Minibinder design against an Actinomycetes HTH hxlR-type domain-containing protein

Target sequence: MHDPNSQECQAIRRVLDVLGRSWAGPLLWAMLKGAERYGEIKAGAPGVSDAVLATRLREFTEHGLAERLVDPGPPVQVRYVLTDAGRDTRTLLGELQAYAARHPEVLR

Starting binder, 76 residues: SKEELFDRLMALFNASSPNYTEQDKKDIQEILDEDGDKPIVKEALKKAEELVKKGYSSDDISDSALVFIDEYKENN

The two are predicted to dock like this:
């Protein structure tokens, strides 16, 4: 039976379609801690490939979680700056970390 | 594919920084073996060497690589 409030389920799904992508959480966490340049963000997520990193940053920009700012230089500099919506993911990611701490058995 | 070429071009620029890894070295050699005569790879190496000579930081080199690759994608 369909729940007449399926819009709430779709909202959760839509958020997870973005934030549930591989590396999305760790990358946003690095950015929440102040990383804005590509190399800083990559260093904050050890093991991420350049292809995945670039794709996630594009997705964050397209979804309004970050803005890509280019200083023409020289040298050219690129910064990915979290928007208010992007910074608001700190609360969500913090709760995910707290949940993982309370229930490590569900992550084995 | 374009994603594989993107990774390969970023690896060329990152290997020009003081923080390169053994995997970066292997990736660079593979790119040179397979694609070293392609104009875009030659242009990327030339640009990376220029940035290193100017003493730019590894973050500046990475940012320059992003812009370089964006321009390539727009023209191809």
């Amino acid at each position: 039976m369909h729940d007449p409030n399926s819009q709430e389920c779709q909202a959760i799904r839509r958020v997870l379609d973005v934030l549930g992508r591989s590396w999305a959480g760790p990358l946003l966490w690095a950015m929440l801690k102040g990383a804005e340049r590509y190399g800083e963000i990559k260093a904050g997520a050890p093991g991420v490939s350049d292809a995945v990193l670039a794709t996630r940053l594009r997705e964050f920009t397209e979804h309004g979680l970050a803005e890509r700012l280019v200083d023409p230089g020289p040298p050219v500099q690129v910064r990915y700056v979290l928007t208010d919506a992007g910074r608001d993911t700190r609360t969500l990611l913090g709760e995910l970390q707290a949940y993982a701490a309370r229930h490590p058995e569900v992550l084995r | 594919s374009k994603e594989e070429l993107f990774d390969r071009l970023m690896a060329l620029f990152n290997a020009s920084s003081p923080n390169y890894t053994e995997q970066d070295k292997k990736d660079i050699q593979e790119i040179l073996d397979e694609d070293g005569d392609k104009p875009i790879v030659k242009e990327a190496l030339k640009k990376a060497e220029e940035l290193v000579k100017k003493g730019y930081s590894s973050d500046d080199i990475s940012d320059s690589a992003l812009v370089f690759i964006d321009e390539y994608k727009e023209n191809n």

The binder starts with helix 1 against the target's helical residues Asp50, Ala51 and Ala54. Its helix 4 meets target Arg37, Tyr38, Arg68 and the loop and strand from Pro75 to Val78. All structures are computed, and every binding outcome is a prediction from a modelled interface, not a measurement.

1. The first candidate changes binder phenylalanine 6 to valine, serine 62 to proline and aspartate 70 to alanine. Phe6 packs against target Asp50, Ala51 and Ala54, Ser62 grazes Tyr38, and Asp70 forms a salt bridge with Arg68. Predicted affinity stands far below that of the starting design, and no reliable pose emerges. Reduced packing, a proline within a helix and a lost charge pair could each contribute.

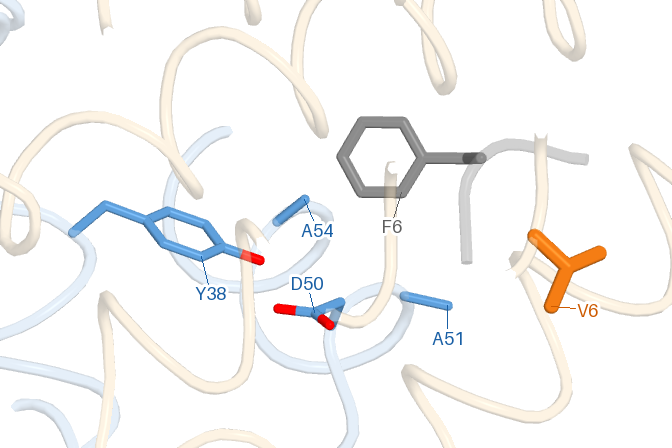
Phenylalanine 6 to valine, overlaid on the earlier pose near target Asp50, Ala51 and Ala54, with the old side chain gray, the new one orange and target residues blue. Each close-up shows one of several predicted models, with close polar atoms joined by dashes; the text follows the consensus of the predictions, so the two can differ.

2. Binder tyrosine 56 to alanine, aspartate 59 to alanine and leucine 66 to phenylalanine come together. The original residues rest on target Pro75, Arg37 and Tyr38, respectively. These mutations severely compromise predicted affinity, leaving the binder's placement uncertain. Two trimmed side chains and one enlarged one make the cause hard to assign.

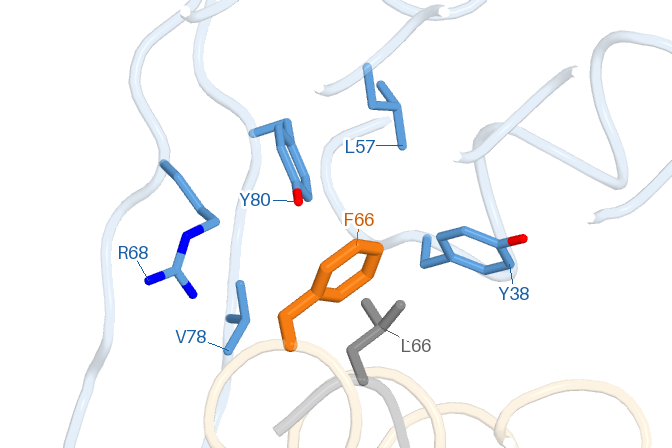
Leucine 66 to phenylalanine near target Tyr38, Val78 and Tyr80.

3. Binder aspartate 63 to tyrosine replaces a helix 4 residue that pairs with target Arg37, packs against Gln77 and Val78, and hydrogen-bonds to the Val78 backbone. Introduced into the running best, it produces a large predicted loss in binding, with no dependable pose. A bulky neutral ring probably cannot replace a compact carboxylate that serves both arginine and backbone.

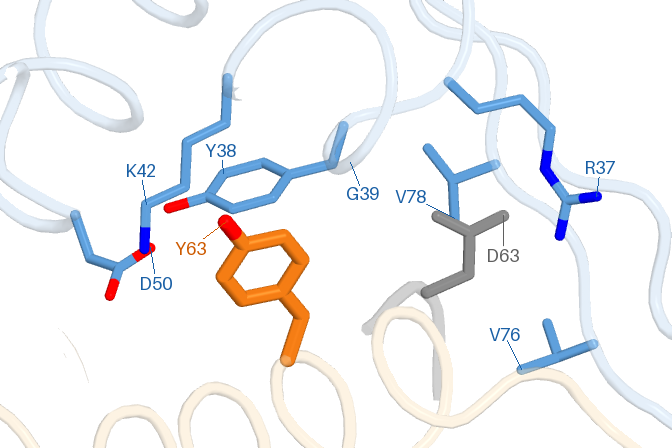
Aspartate 63 to tyrosine, overlaid on the earlier pose near target Arg37, Val76 and Val78.

4. Binder leucine 66 to tryptophan alters the contact with target Tyr38. With this mutation, the complex is expected to be much less stable, and the model settles on no convincing arrangement. The indole is probably too large for the space.

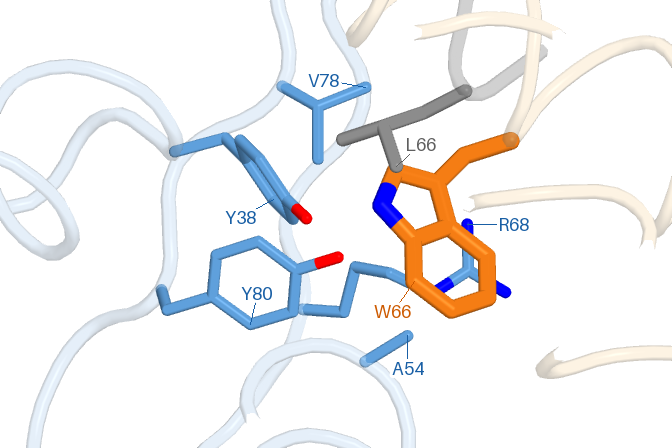
Leucine 66 to tryptophan near target Tyr38, Arg68 and Tyr80.

5. Binder leucine 66 to valine puts a shorter side chain at the same Tyr38 contact. All told, the variant is predicted to bind about as well as the running best. Val66 still reaches Tyr38, suggesting that leucine's extra length is dispensable. The starting design remains the running best.

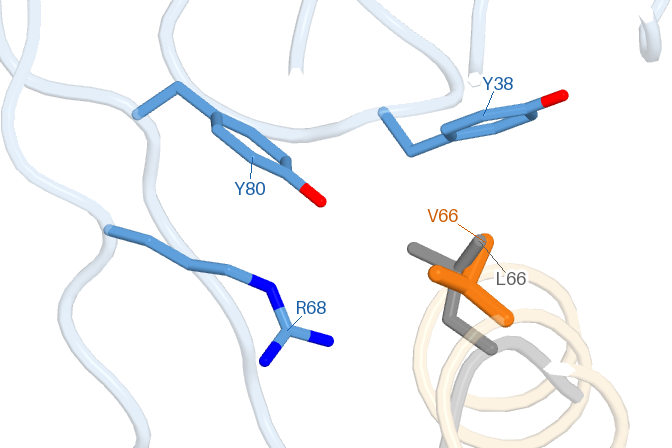
Leucine 66 to valine near target Tyr38, Arg68 and Tyr80.

6. This candidate changes binder arginine 8 to lysine, aspartate 59 to asparagine and tyrosine 72 to tryptophan. Only Asp59 has steady target contacts: it packs against Arg37, makes a backbone hydrogen bond to it, and lies near the like-charged Glu40. The predicted verdict for binding is improvement, and all three mutations are carried forward. Asn59 keeps the hydrogen bond but not the packing, and binder Glu3 now touches target Ala51. Relief of repulsion from Glu40 is a plausible reason, although Lys8 and Trp72 could act indirectly.

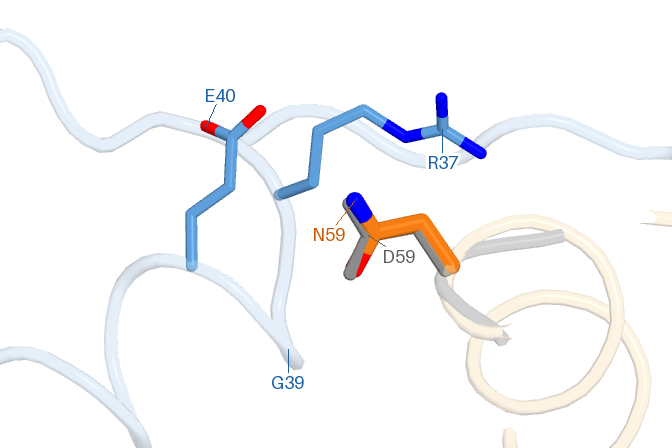
Aspartate 59 to asparagine near target Arg37, Gly39 and Glu40.

7. The binder takes glutamate 3 to histidine, aspartate 7 to glutamine and tyrosine 56 to valine. Glu3 touches target Ala51, Asp7 hydrogen-bonds to the backbone of Asp50 and Ala51 despite Asp50's nearby charge, and Tyr56 rests on Pro75. Predicted affinity stands below that of the running best. His3 and Val56 make no steady contact, and Gln7 only packs against Ala51. The lost contacts may outweigh any relief of repulsion.

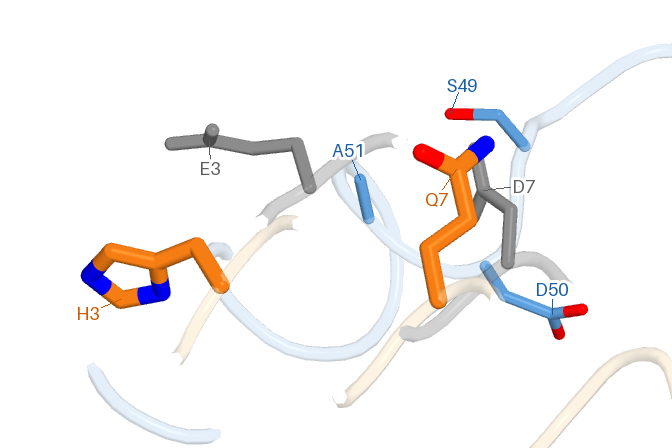
Aspartate 7 to glutamine and glutamate 3 to histidine near target Ser49, Asp50 and Ala51.

8. Binder leucine 66 to glutamate places a charge at the contact with target Tyr38. The mutation compromises predicted affinity. Glu66 keeps Tyr38 and adds packing and a hydrogen bond with Tyr80, but binder Phe6 loses its contacts with Asp50, Ala51 and Ala54. In this background, the local gain seems to come at the expense of helix 1.

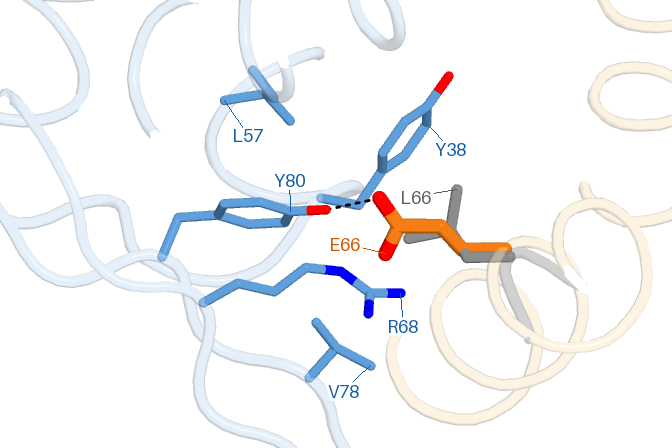
Leucine 66 to glutamate near target Tyr38, Arg68 and Tyr80.

9. Binder glutamate 3 to tryptophan, aspartate 60 to isoleucine and leucine 66 to tyrosine are combined. Glu3 touches target Ala51 and Leu66 touches Tyr38, while Asp60 pairs with Arg37, packs against Pro75 and hydrogen-bonds to Gln77. The set produces a large predicted loss in binding, without a trustworthy pose. The missing salt bridge and another large ring at 66 are both suspects.

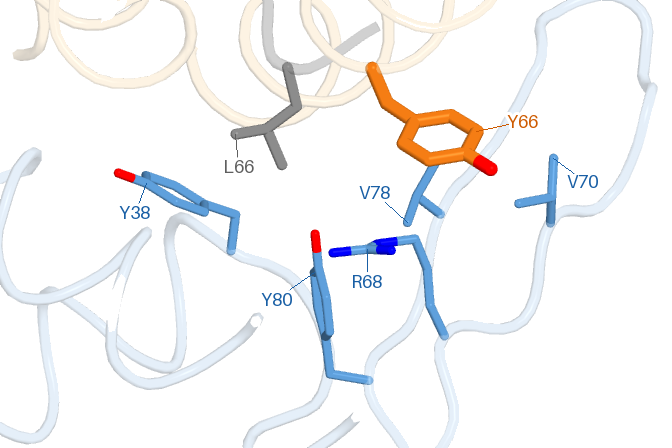
Leucine 66 to tyrosine near target Tyr38, Arg68 and Tyr80.

10. Next come binder tyrosine 56 to histidine, aspartate 60 to asparagine and leucine 66 to methionine, at contacts with target Pro75, Arg37 and Tyr38. The complex is expected to be far less stable, and its geometry is unresolved. Asparagine has aspartate's shape without its charge, so the Arg37 salt bridge may matter, though this mutation is not tested alone.

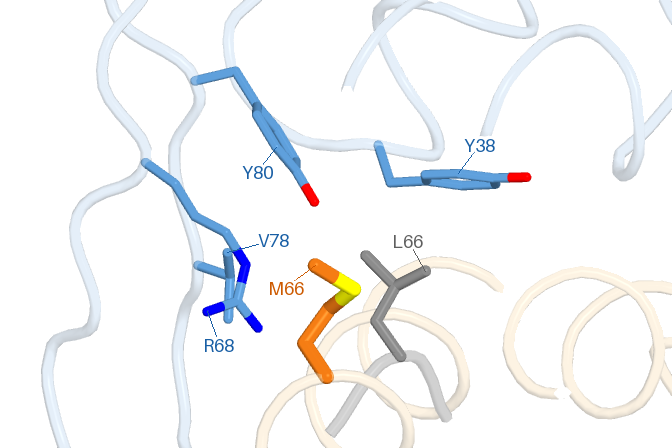
Leucine 66 to methionine near target Tyr38, Val78 and Tyr80.

11. Binder phenylalanine 6 to tryptophan enlarges the ring lying on target Asp50, Ala51 and Ala54. The variant is predicted to bind more weakly. Trp6 retains Asp50 and Ala54 but loses Ala51, so the larger ring presumably fits this surface less well.

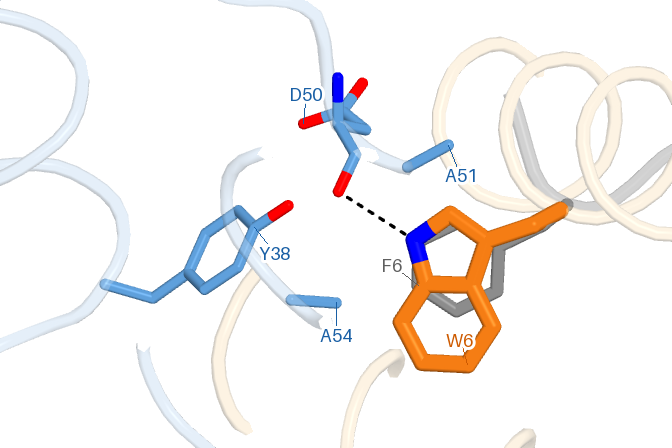
Phenylalanine 6 to tryptophan near target Asp50, Ala51 and Ala54.

12. This candidate changes binder tyrosine 56 to leucine, serine 62 to lysine and aspartate 63 to serine. Tyr56 covers target Pro75, Ser62 brushes Tyr38, and Asp63 links Arg37 with Gln77 and Val78. The predicted verdict is severe impairment, with no credible pose. Losing the Asp63 carboxylate is a likely factor, as in candidate 3, but the other mutations may contribute.

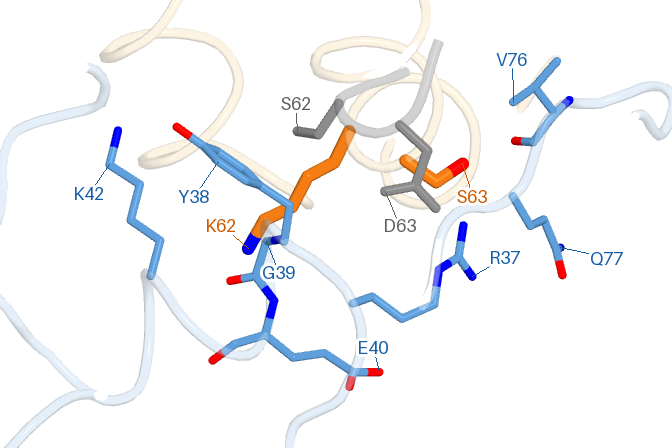
Aspartate 63 to serine and serine 62 to lysine, overlaid on the earlier pose near target Arg37, Tyr38 and Gln77.

13. Binder serine 62 to leucine alters a helix 4 residue that only skims target Tyr38. Predicted affinity stands above that of the running best, and Leu62 is carried forward. It touches Tyr38 and Gly39 only lightly, so the contacts explain little. Leucine's greater helix propensity and nonpolar surface may help.

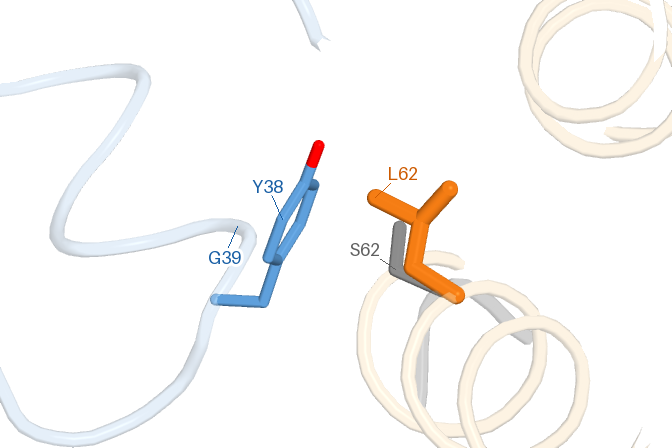
Serine 62 to leucine near target Tyr38 and Gly39.

14. The binder takes glutamate 34 to lysine, alanine 65 to glycine and leucine 66 to glutamate. Of the three, only Leu66 steadily contacts the target, at Tyr38. The mutations boost predicted affinity and all enter the running best. Glu66 again packs against Tyr38 and Tyr80 and hydrogen-bonds to Tyr80. On helix 1, Glu3 loses Ala51 and Phe6 loses Asp50 and Ala51. This time, however, binder Asp7 gains a hydrogen bond to Thr55 and a salt bridge with Arg58, and binder Asn14 hydrogen-bonds to Asp50. These bonds may explain the contrast with candidate 8, but whether Leu62, Gly65 or Lys34 enables them is unresolved.

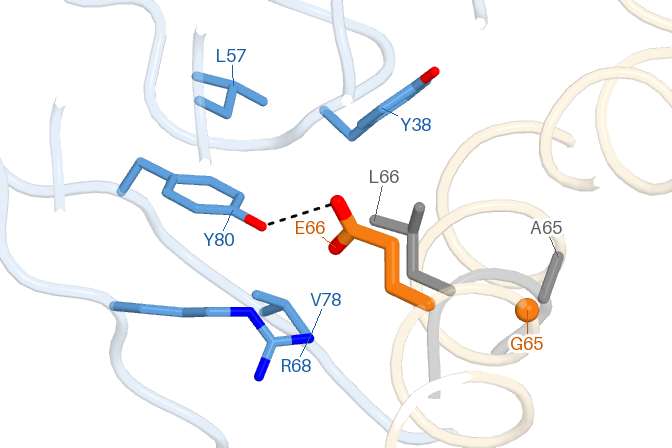
Leucine 66 to glutamate and alanine 65 to glycine near target Tyr38, Arg68 and Tyr80.

15. Binder lysine 25 to alanine, aspartate 33 to glutamate and lysine 54 to glutamate affect residues on helices 2 and 3 with no steady target contact. They produce essentially no net change in predicted binding and are not kept. The replacements also stay off the interface, which probably explains the tolerance.

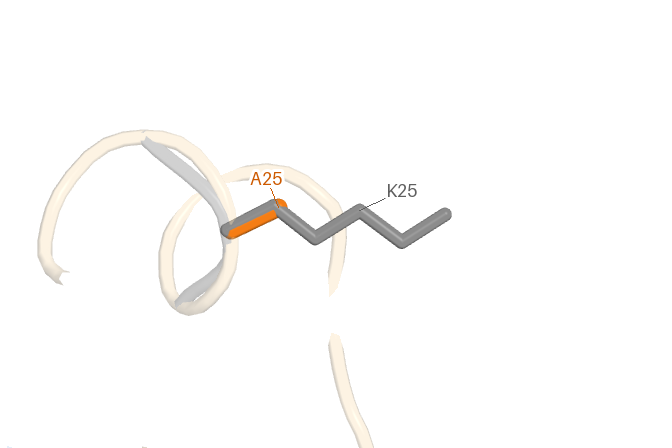
Lysine 25 to alanine, with no target residue close enough to draw.

16. This candidate changes binder glutamate 3 to aspartate, aspartate 7 to glycine and leucine 62 to asparagine. Glu3 grazes target Arg58, and Leu62 now packs against Tyr38. Asp7 lies on Ala51 and Ala54 and bonds with Thr55 and Arg58. The complex is expected to be less stable. Asp3 picks up a salt bridge with Arg58 and Asn62 still meets Tyr38, but Gly7 makes only glancing contact. The new bridge apparently cannot offset losing Asp7, Leu62 or both.

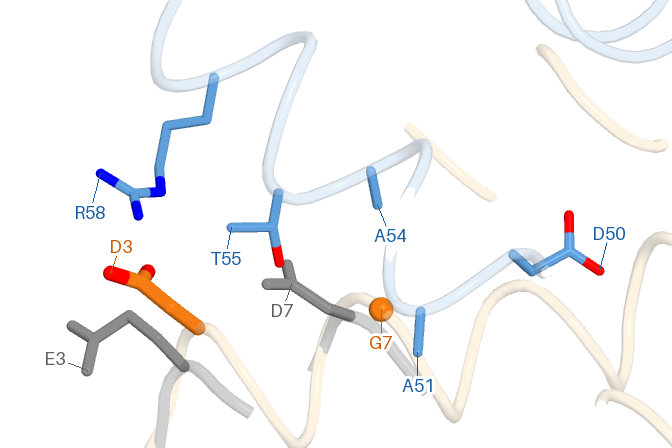
Aspartate 7 to glycine and glutamate 3 to aspartate near target Ala51, Thr55 and Arg58.

17. Binder glutamate 3 to tryptophan replaces a residue in faint contact with target Arg58. The variant is predicted to bind no differently overall and is not kept. Trp3 finds no steady partner, suggesting that this position contributes little here.

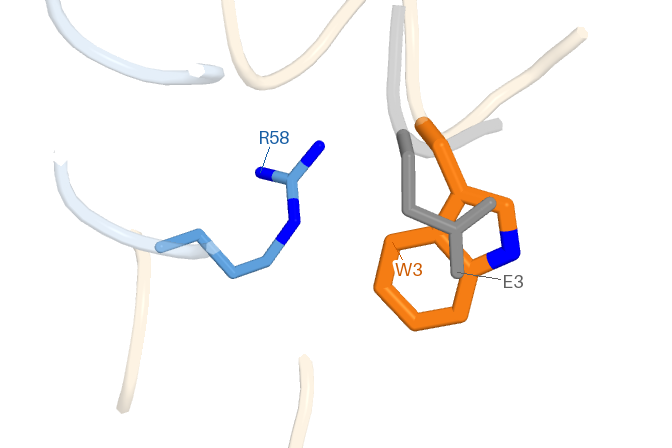
Glutamate 3 to tryptophan near target Arg58.

Candidate 14 is the best design overall, with a confidently modelled interface and far stronger predicted binding than the start. It carries Lys8, Lys34, Asn59, Leu62, Gly65, Glu66 and Trp72.

Final binder: SKEELFDKLMALFNASSPNYTEQDKKDIQEILDKDGDKPIVKEALKKAEELVKKGYSSNDILDSGEVFIDEWKENN

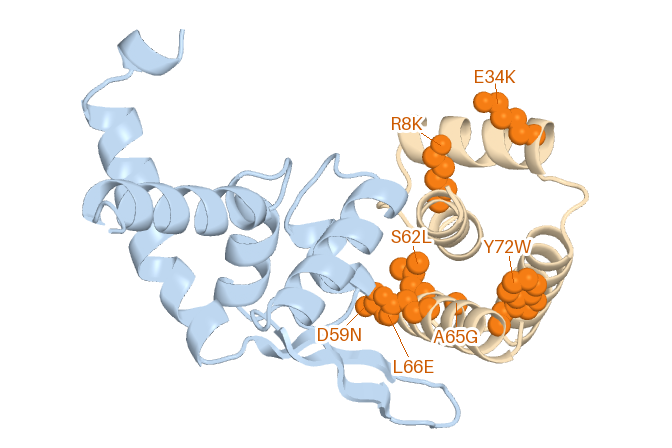
The final complex, with the target pale blue, the binder pale orange and side chains that differ from the start as orange spheres.

The predictions favor a binder that offers carboxylates to the target's arginines: Asp60 and Asp63 to Arg37, Asp70 to Arg68, and Asp7 to Arg58. Asp63 has the clearest support, since the others change only in combinations. Position 59, near target Glu40, appears to suit neutral asparagine.

Around these charges, the favored design packs binder Tyr56 on target Pro75, Val67 on Val76, and Met10 and Leu62 on Tyr38. Binder Asn14 hydrogen-bonds to target Asp50, and binder Asp24 pairs with target Lys42. Position 66 accepts a medium or small aliphatic side chain, while glutamate reaching target Tyr80 is favored only alongside other mutations. The predictions argue against large aromatics at 63 and 66 and tryptophan at 6, and they caution against any local gain that leaves helix 1 with less hold on the target.